Target, a CheY-like chemotaxis protein from Larkinella: MSHSETAKTAASKPRKARILIIEDSLDHWTIIQNAINESFDLPVAVRVSNAEQALSYLQNAQDMGTPLPQVVLLDLYLPTRQQGWQFLENVKNQPAPVSLIPVVVLSHSSDPADIVESYDRGASSYLTKPTDLRAWQTCFQTLSEYWWDAVRLPESRSFQ
Binder, the starting 63-residue minibinder: SEEMVRFSIRKAREYLERSDSEELERGAFLAAFLIAIFDANGLDESAIEELLEVLREAIRKAQ

Co-folded model of the target and the binder:
């Protein structure tokens, strides 16, 4: 059995994943950035440190006609949950296509109120935030593997 | 957090109703990202398989 077959069959994919990451902790960003750097194929990530910067980034990309992110990763506490929730509401009140960008909330909070309110304001998912470099490395490596396999037309696996 | 998993799958599936290929690709990427997080957290294989179906269908429709 070979665990490296996917890496051998392709150099780099032309299809780029674009992620907007809203993270106010420089320490957490450094961990995330190191994990991303080890997964050079994916993702192309842009970090902003607060909700206002995130909304400005999205509005500017739309105004300039540059590609919008495929997913927003939102740390709910920025530094309070009120700012995270305000971002959710603001982005989902925009016209398409900005309002259609999925927002994944990443948080250490398991408070049911945080979860319910985030979904009510339009979050696509509410997930436990990875806590260290290894967890982020695993996440981005797994993401790269599944995304790579999917864009190769998985239903044609019998040709290999 | 079974309800969170089912809600996330439903939200990803909603992208399959789009006709624009960029929006379908967003659904595909969301599905792939959810798989990565669920797999890392040791979550249910059934949920991962459902998300794989969303990922594959979204890419097929985007093409």
């Amino acid at each position: 059995m070979s665990h490296s077959e996917t890496a051998k069959t392709a150099a780099s994919k032309p299809r780029k994943a674009r992620i907007l990451i809203i993270e106010d902790s420089l320490d957490h960003w450094t961990i995330i950035q190191n994990a991303i750097n080890e997964s050079f194929d994916l993702p192309v990530a842009v970090r902003v440190s607060n909700a206002e910067q995130a909304l400005s980034y999205l509005q500017n990309a739309q105004d300039m006609g540059t590609p919008l992110p495929q997913v927003v990763l939102l740390d709910l506490y920025l530094p309070t949950r009120q700012q995270g929730w305000q971002f959710l509401e603001n982005v989902k009140n925009q016209p398409a296509p900005v309002s259609l960008i999925p927002v994944v909330v990443l948080s250490h909070s398991s408070d049911p109120a945080d979860i319910v309110e985030s979904y009510d304001r339009g979050a696509s998912s509410y997930l436990t935030k990875p806590t260290d470099l290894r967890a982020w490395q695993t996440c981005f490596q797994t993401l790269s593997e599944y995304w790579w396999d999917a864009v190769r037309l998985p239903e044609s696996r019998s040709f290999q | 957090s079974e309800e969170m998993v089912r809600f996330s799958i439903r939200k990803a599936r909603e992208y399959l109703e789009r006709s624009d290929s960029e929006e379908l690709e967003r659904g595909a990427f969301l599905a792939a990202f959810l798989i990565a997080i669920f797999d890392a957290n040791g979550l249910d294989e059934s949920a991962i398989e459902e998300l794989l179906e969303v990922l594959r269908e979204a890419i097929r429709k985007a093409q």

The binder is three helices, and the middle one (roughly residues 22 to 43) does most of the work. Its F33 sits on the target's L73, C139 and L143, F29 reaches I19, V71 and W147, and I37 meets L127 and C139. Helix 1 runs past the target's I115, Y119, S124 and S125, while helix 3 leans on Y146, A150 and V151. So the site is a greasy groove with a polar rim. The effects on binding are estimates from modeled structures, and nobody has tested them at the bench. Each mutant below is compared with the best design so far.

### Mutant 1: E25R

Binder E25, on helix 2, sits near the target's Q70 and W147 without much contact. This substitution swaps its negative charge for a positive one.

The mutant is predicted to strengthen binding, and R25 is carried forward. R25 forms a salt bridge with the target's E155 and H-bonds to Q70 and the backbone of L153, despite having the like-charged R15 nearby. Binder F29 gives up some contacts as it shifts toward A150. The likely gain is the new charge pairing.

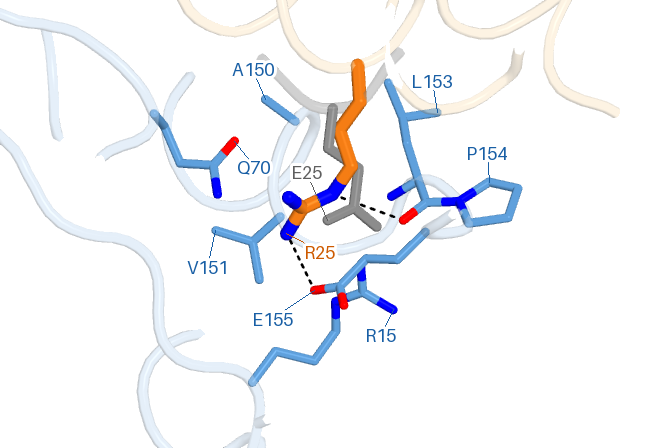
Close-up of E25R, with the old side chain in gray, the new one in orange and target residues including R15, Q70, L153 and E155 in blue. Dashes in these pictures mark polar contacts in a single prediction; the discussion ignores those that don't recur across predictions.

### Mutant 2: S8G, E22D, L52E

On helix 1, S8 H-bonds to the target's Y119 and S125. E22 starts helix 2 near S156, and L52 on helix 3 packs against Y146.

This mutant is much less likely to bind, by the model, so all three substitutions are dropped. G8 has no side chain to H-bond with, D22 sits close to the like-charged E155, and E52 keeps Y146 and adds an H-bond to it. Binder R25 and R26 also lose their H-bonds to Q70. Lost polar contacts probably matter, though the three changes can't be separated.

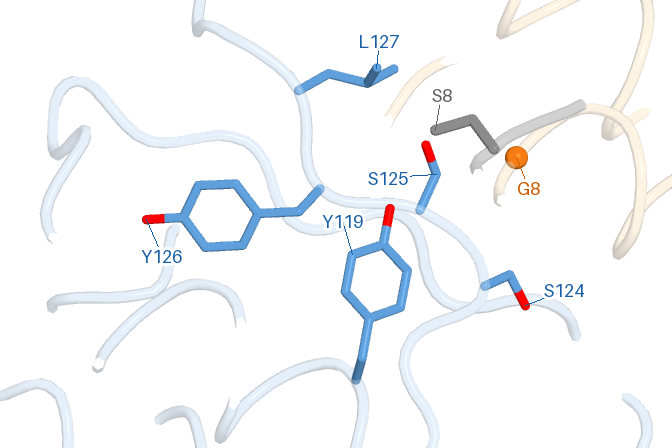
Close-up of S8G beside the target's Y119, S124, S125, Y126 and L127.

### Mutant 3: L30H, A36S, L52M

L30 covers the target's P102 and S124. A36 fits against C139, T142 and L143, and L52 again meets Y146.

Binding is predicted to weaken a great deal, and the best design so far stays as it was. S36 and M52 keep the contacts of the residues they replace. H30 trades P102 for H-bonds to S125 and the backbone of S124, while S8, Y15 and R25 each lose an H-bond elsewhere. A polar ring may suit the P102 side poorly, but the contacts don't settle which substitution does the harm.

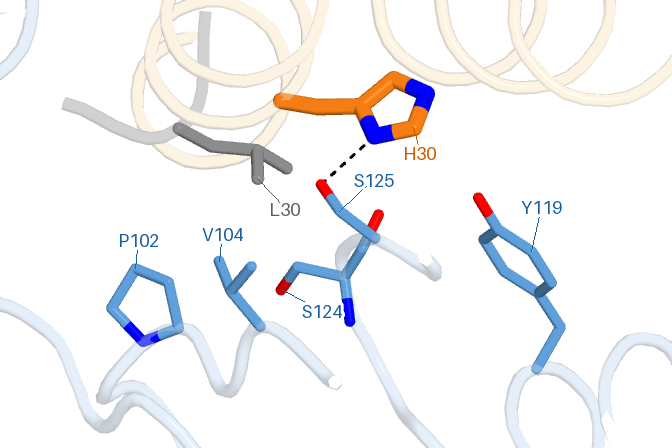
Close-up of L30H near the target's P102, V104, Y119, S124 and S125.

### Mutant 4: S21Y, R26N, N41L, L52I

S21 lies near the target's P154, E155 and S156. R26 is busier: it H-bonds to Q70 and to the backbone of P69 and Q70, and packs on I101 and P102. N41 H-bonds to the backbone of T128, and L52 touches Y146.

By the model, this mutant is far less likely to bind, and none of it is kept. No trustworthy bound arrangement comes out, so there are no new contacts to read. The shorter N26 and nonpolar L41 could each cost H-bonds, but that is only a guess.

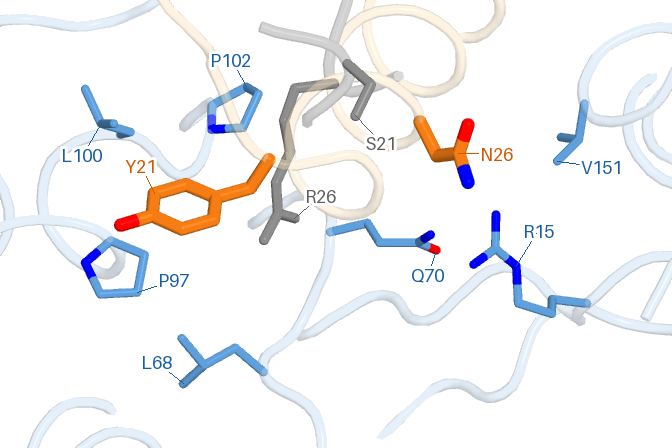
Close-up of R26N and S21Y, with target residues including R15, Q70, L100 and P102.

### Mutant 5: F7M, L30V, L34D, D39K

F7 packs on the target's Y119, and L30 on P102 and S124. L34 only grazes S125 and L127, while D39 H-bonds to T142.

This combination is predicted to strengthen binding, and all four substitutions are carried forward. M7 reaches I115 as well as Y119, V30 holds the same contacts as L30, and D34 H-bonds to S125. K39 still packs on T142 but loses the H-bond. M4 also picks up S110 and L127. A polar partner for S125 is a plausible help, though the group shares the credit.

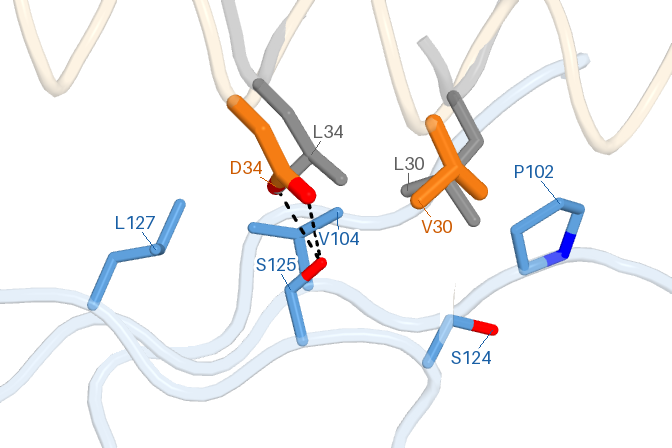
Close-up of L30V and L34D by the target's P102, V104, S124, S125 and L127.

### Mutant 6: Y15A, R26Q, V30I

Y15 now H-bonds to the target's S124. R26 packs on L100 and P102, and V30 on P102 and S124.

The model expects much weaker binding, so the best design so far is unchanged. Q26 keeps its packing and adds an H-bond to the backbone of L100, and I30 keeps V30's contacts. A15 touches nothing steadily. Losing the tyrosine's polar contact is the likeliest problem, though it isn't tested alone.

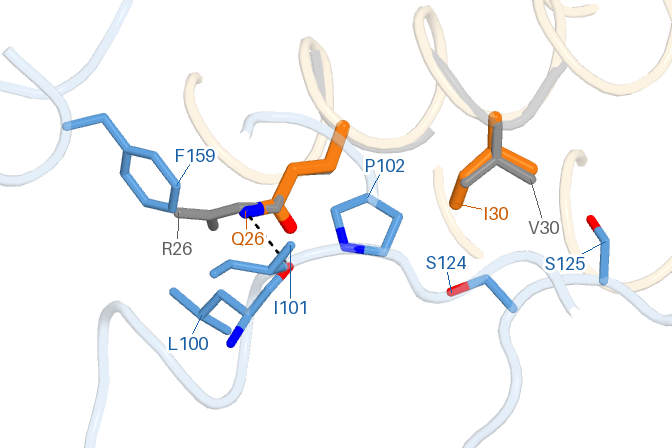
Close-up of R26Q and V30I near the target's L100, I101, P102, S124, S125 and F159.

### Mutant 7: K11L, D34E, A36V

K11 lies along the target's Y119. D34 H-bonds to S125 and packs on L127, and A36 sits against C139, T142 and L143.

This mutant is far less likely to bind, by the model, and is set aside. The predicted complex isn't reliable enough to show where the new side chains go. Both E34 and V36 are larger than what they replace, so crowding is possible but unproven.

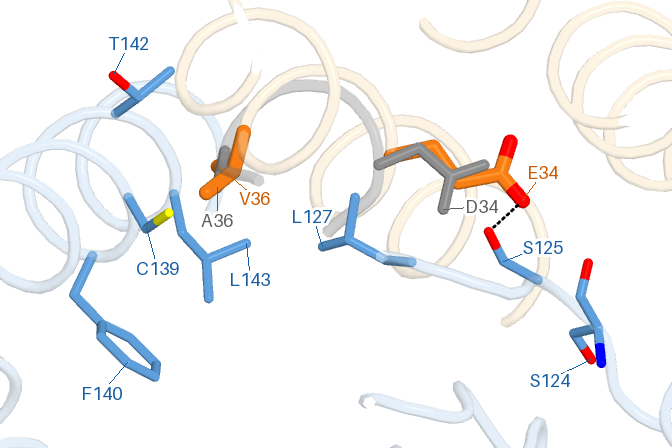
Close-up of A36V and D34E, with target residues including S125, L127, C139, T142 and L143.

### Mutant 8: R26Y, F29I, L55H

R26 packs on the target's L100 and P102. F29 covers Q70, W147, A150 and V151, and L55 on helix 3 packs on Y146 and A150.

Binding is predicted to strengthen, and all three substitutions join the best design so far. Y26 spreads over Q70, L100, I101 and P102. I29 swaps A150 for V71, and H55 H-bonds to the backbone of Y146 while giving up A150. The aromatic ring of Y26 probably suits the flat, nonpolar loop around P102, but the three changes arrive together.

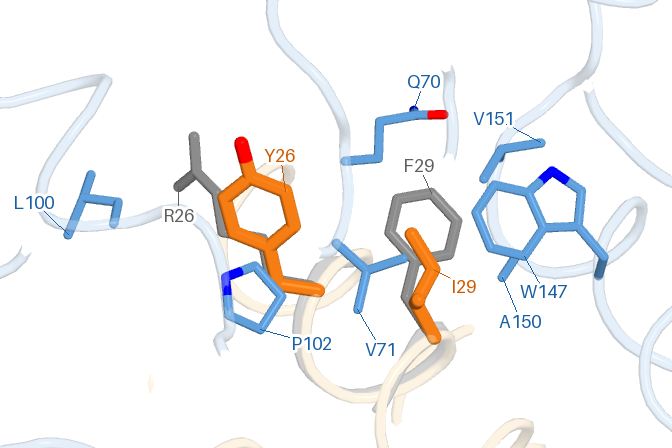
Close-up of F29I and R26Y, with target residues including Q70, L100, P102, W147 and V151.

### Mutant 9: I29Q, I35L, A36Y, F38M

I29 packs on the target's Q70, V71, W147 and V151. I35 meets Y146, A36 meets C139, T142 and L143, and F38 meets L127.

The mutant is predicted to weaken binding severely, and nothing is kept. The model finds no dependable way to dock it. Polar Q29 in a mostly nonpolar spot and bulky Y36 in place of alanine are both reasonable suspects.

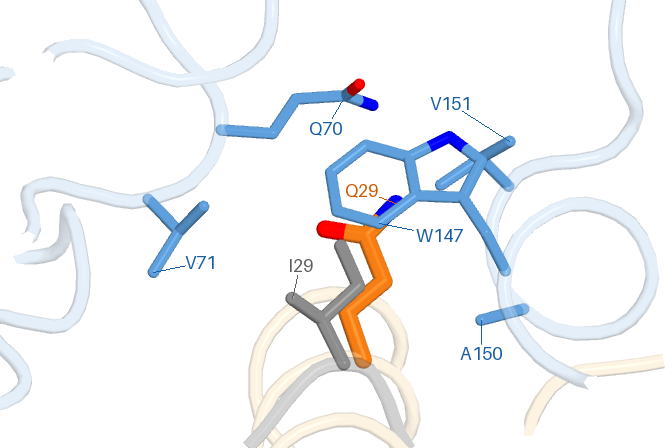
Close-up of I29Q laid onto the earlier design's pose, near the target's Q70, V71, W147, A150 and V151.

### Mutant 10: E23I, I29F, A36V, I37Q

E23 packs on the target's L100. I29 and A36 have the contacts just described, and I37 is buried against L106, L127, P130 and C139.

By the model, this one is much less likely to bind, and the best design so far stands. I23 and V36 keep their predecessors' contacts, and F29 trades V71 for A150. Q37 holds only L127, and M4 loses S110, Y126 and L127. A polar side chain among nonpolar neighbors is the likely fault at 37.

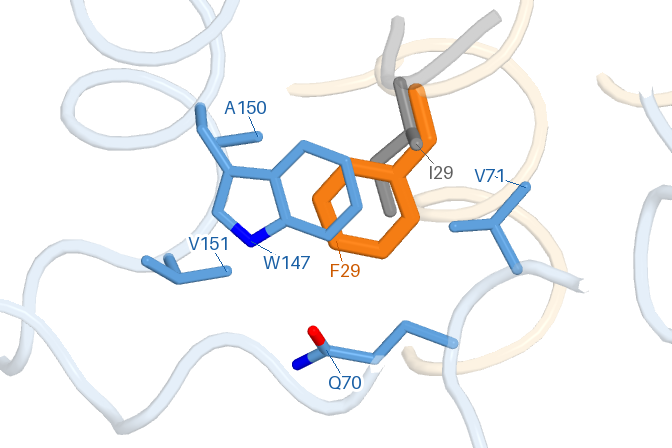
Close-up of I29F against the target's Q70, V71, W147, A150 and V151.

### Mutant 11: Y15K, I29Y, V30F

Y15 H-bonds to and packs on the target's S124. I29 lies over Q70, V71, W147 and V151, and V30 over P102 and S124.

The mutant is predicted to weaken binding, and its substitutions are not adopted. Y29 makes new contacts with A150 and L153, including an H-bond to the backbone of A150. But K15 has no steady contact, and F30 loses S124. The weakened hold on S124 may outweigh the gains at 29.

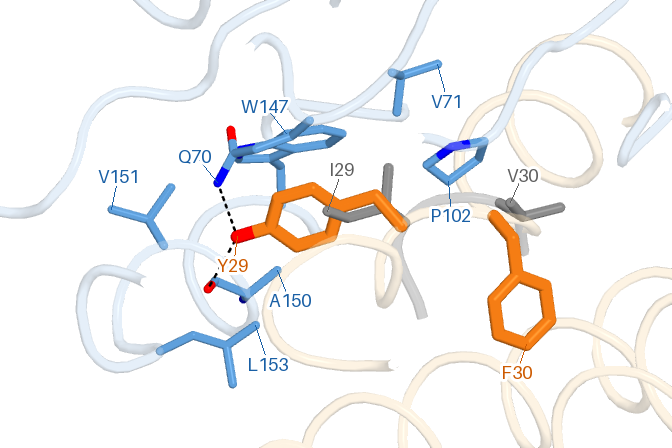
Close-up of I29Y and V30F, with target residues including Q70, V71, P102, A150 and L153.

### Mutant 12: K11F, F33D, L52Y

K11 packs on the target's Y119 and L52 on Y146. F33 fills a pocket lined by I19, V71, L73, L143 and W147.

The model predicts a drastic loss of binding, and the best design so far is kept. It offers no believable complex to inspect. A negative charge at 33, facing a wholly nonpolar pocket, is the most likely cause.

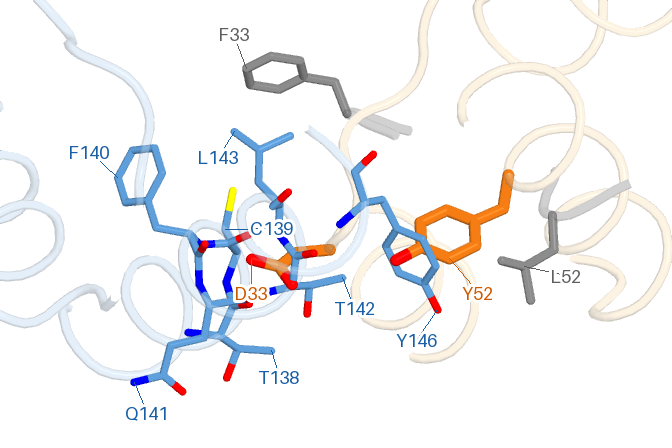
Close-up of F33D and L52Y laid onto the earlier design's pose, with target residues including C139, T142, L143 and Y146.

### Mutant 13: A28R, F33G, I37K, I59L

A28 packs on the target's A150, and I59 on D149 and A150. F33 and I37 are the two buried anchors of helix 2.

Much weaker binding is predicted here, and all four substitutions are discarded. Again, the placement is too uncertain to interpret. G33 removes the ring that fills the pocket, and K37 puts a charge among nonpolar residues, so either could be enough.

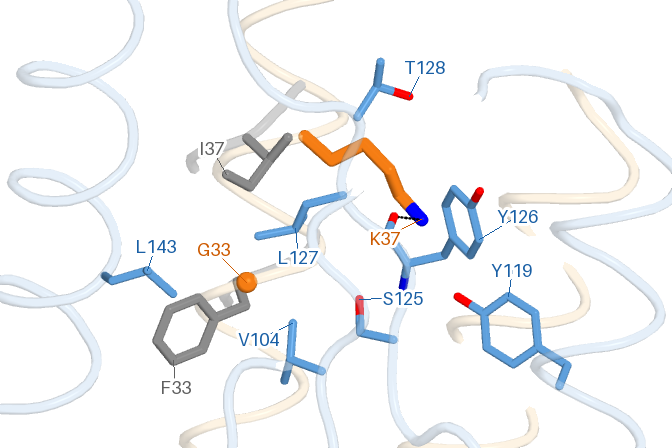
Close-up of F33G and I37K, with target residues including V104, Y126, L127 and L143.

### Mutant 14: S8N, Y26D, I29V, A36F

S8 sits near the target's Y119 and S125 without a firm contact. Y26 covers Q70, L100, I101 and P102, while I29 and A36 keep their usual neighbors.

This mutant is far less likely to bind, by the model, and is not carried forward. N8 H-bonds to Y119 and the backbone of Y126, yet D26 keeps only P102. V29 gives up Q70 and V151 for A150, and F36 exchanges T142 for F140. Losing the aromatic cover at 26 probably hurts, though F36 may share the blame.

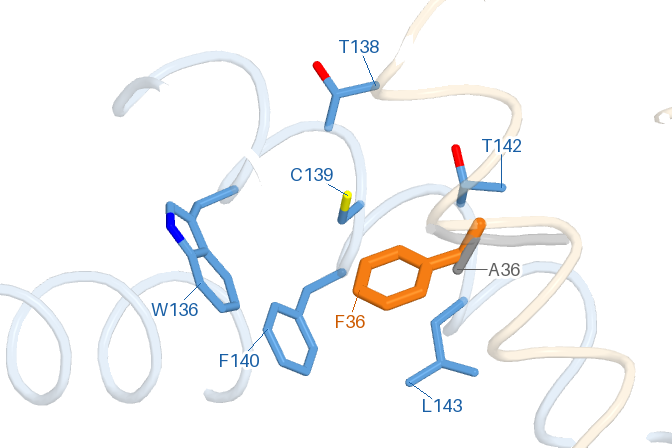
Close-up of A36F beside target residues including W136, C139, F140, T142 and L143.

### Mutant 15: M4E, M7R, H55L, I59E

M4 packs on the target's S110, I115, Y126 and L127, and M7 on I115 and Y119. H55 H-bonds to the backbone of Y146, and I59 packs on D149 and A150.

Binding is predicted to weaken greatly, so the best design so far doesn't change. E4 H-bonds to T128 but loses all four packing contacts. R7 keeps its neighbors, L55 regains A150 without the H-bond, and E59 sits by the like-charged D149. Lost greasy contact at 4 and repulsion at 59 are both plausible reasons.

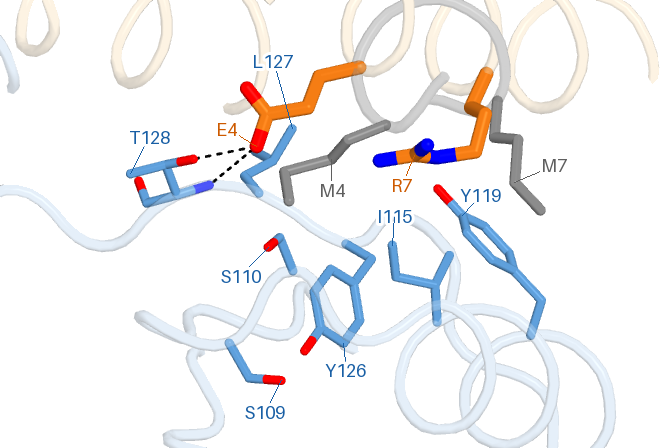
Close-up of M4E and M7R, with target residues including S110, I115, Y119, Y126 and T128.

### Mutant 16: Y15I, A32Y, L52G, I59V

Y15 holds the target's S124, and A32 lies close to L143 and Y146. L52 packs on Y146, and I59 on D149 and A150.

The mutant is less likely to bind, by the model, and is left behind. Y32 does well locally, packing on L143 and Y146 and H-bonding to the backbone of Y146. I15 and G52 make no steady contact, and V59 comes only near V151. The losses at the edges probably outweigh the gain at 32.

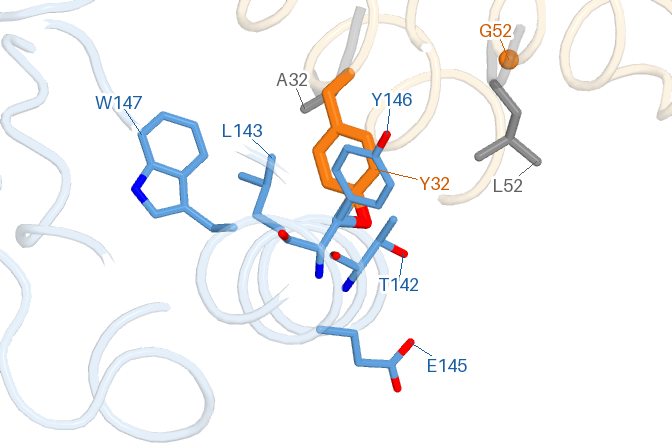
Close-up of A32Y and L52G near the target's T142, L143, E145, Y146 and W147.

### Mutant 17: I37F

I37 packs on the target's L106, L127, P130 and C139. This substitution is made alone.

Predicted binding is essentially unchanged, and I37 stays. F37 keeps every contact and adds W136, while M4 loses S110, M7 loses I115 and I29 loses V71. The larger ring seems to gain locally about what it costs elsewhere.

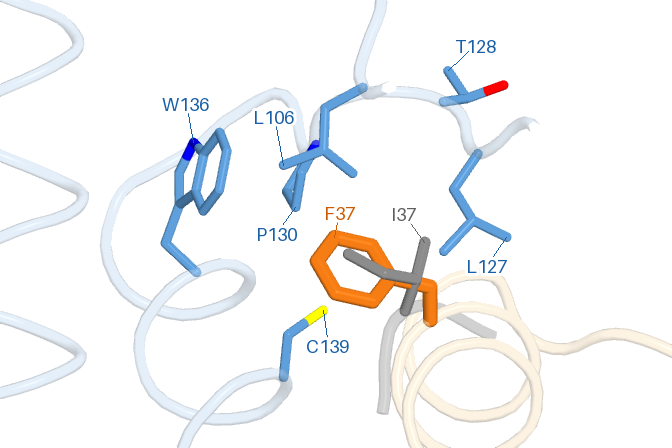
Close-up of I37F among the target's L106, L127, T128, P130, W136 and C139.

### The best design and what the site wants

The overall best is the design reached at mutant 8, carrying E25R, F7M, L30V, L34D, D39K, R26Y, F29I and L55H. It is predicted to bind far more strongly than the start.

Final binder: SEEMVRMSIRKAREYLERSDSEELRYGAIVAAFDIAIFKANGLDESAIEELLEVHREAIRKAQ

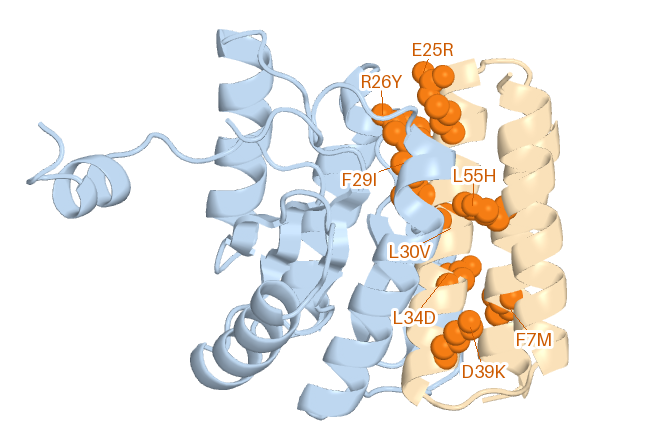
The whole final complex, with the target in pale blue, the binder in pale orange and the side chains that differ from the start as orange spheres.

The predictions favor a nonpolar ridge on helix 2. F33 fills the pocket of I19, V71, L73, L143 and W147, and both mutants that replace it, with D or G, fare far worse. Position 37 wants a nonpolar side chain: I and F score alike when swapped alone, whereas Q and K appear only in much weaker mutants. Position 29 favors I, while the polar Q, and also V, Y and a return to F, all fall in losing groups. At 36, keep alanine: S, V, Y and F never appear in a stronger mutant, though S and V keep its contacts, so the reason is unclear.

Around the rim, Y26 suits the L100 to P102 loop, and Y15 holds S124, a contact that A, K and I all lose. D34 pairs with S125. M4 and M7 give helix 1 nonpolar contact near I115, and L52 does the same for helix 3 at Y146. Charge matters too: R25 near E155 is the one gain seen in isolation, while acids near E155 or D149 are best avoided. Most other substitutions are tested in groups, so treat those lessons as leanings rather than rules.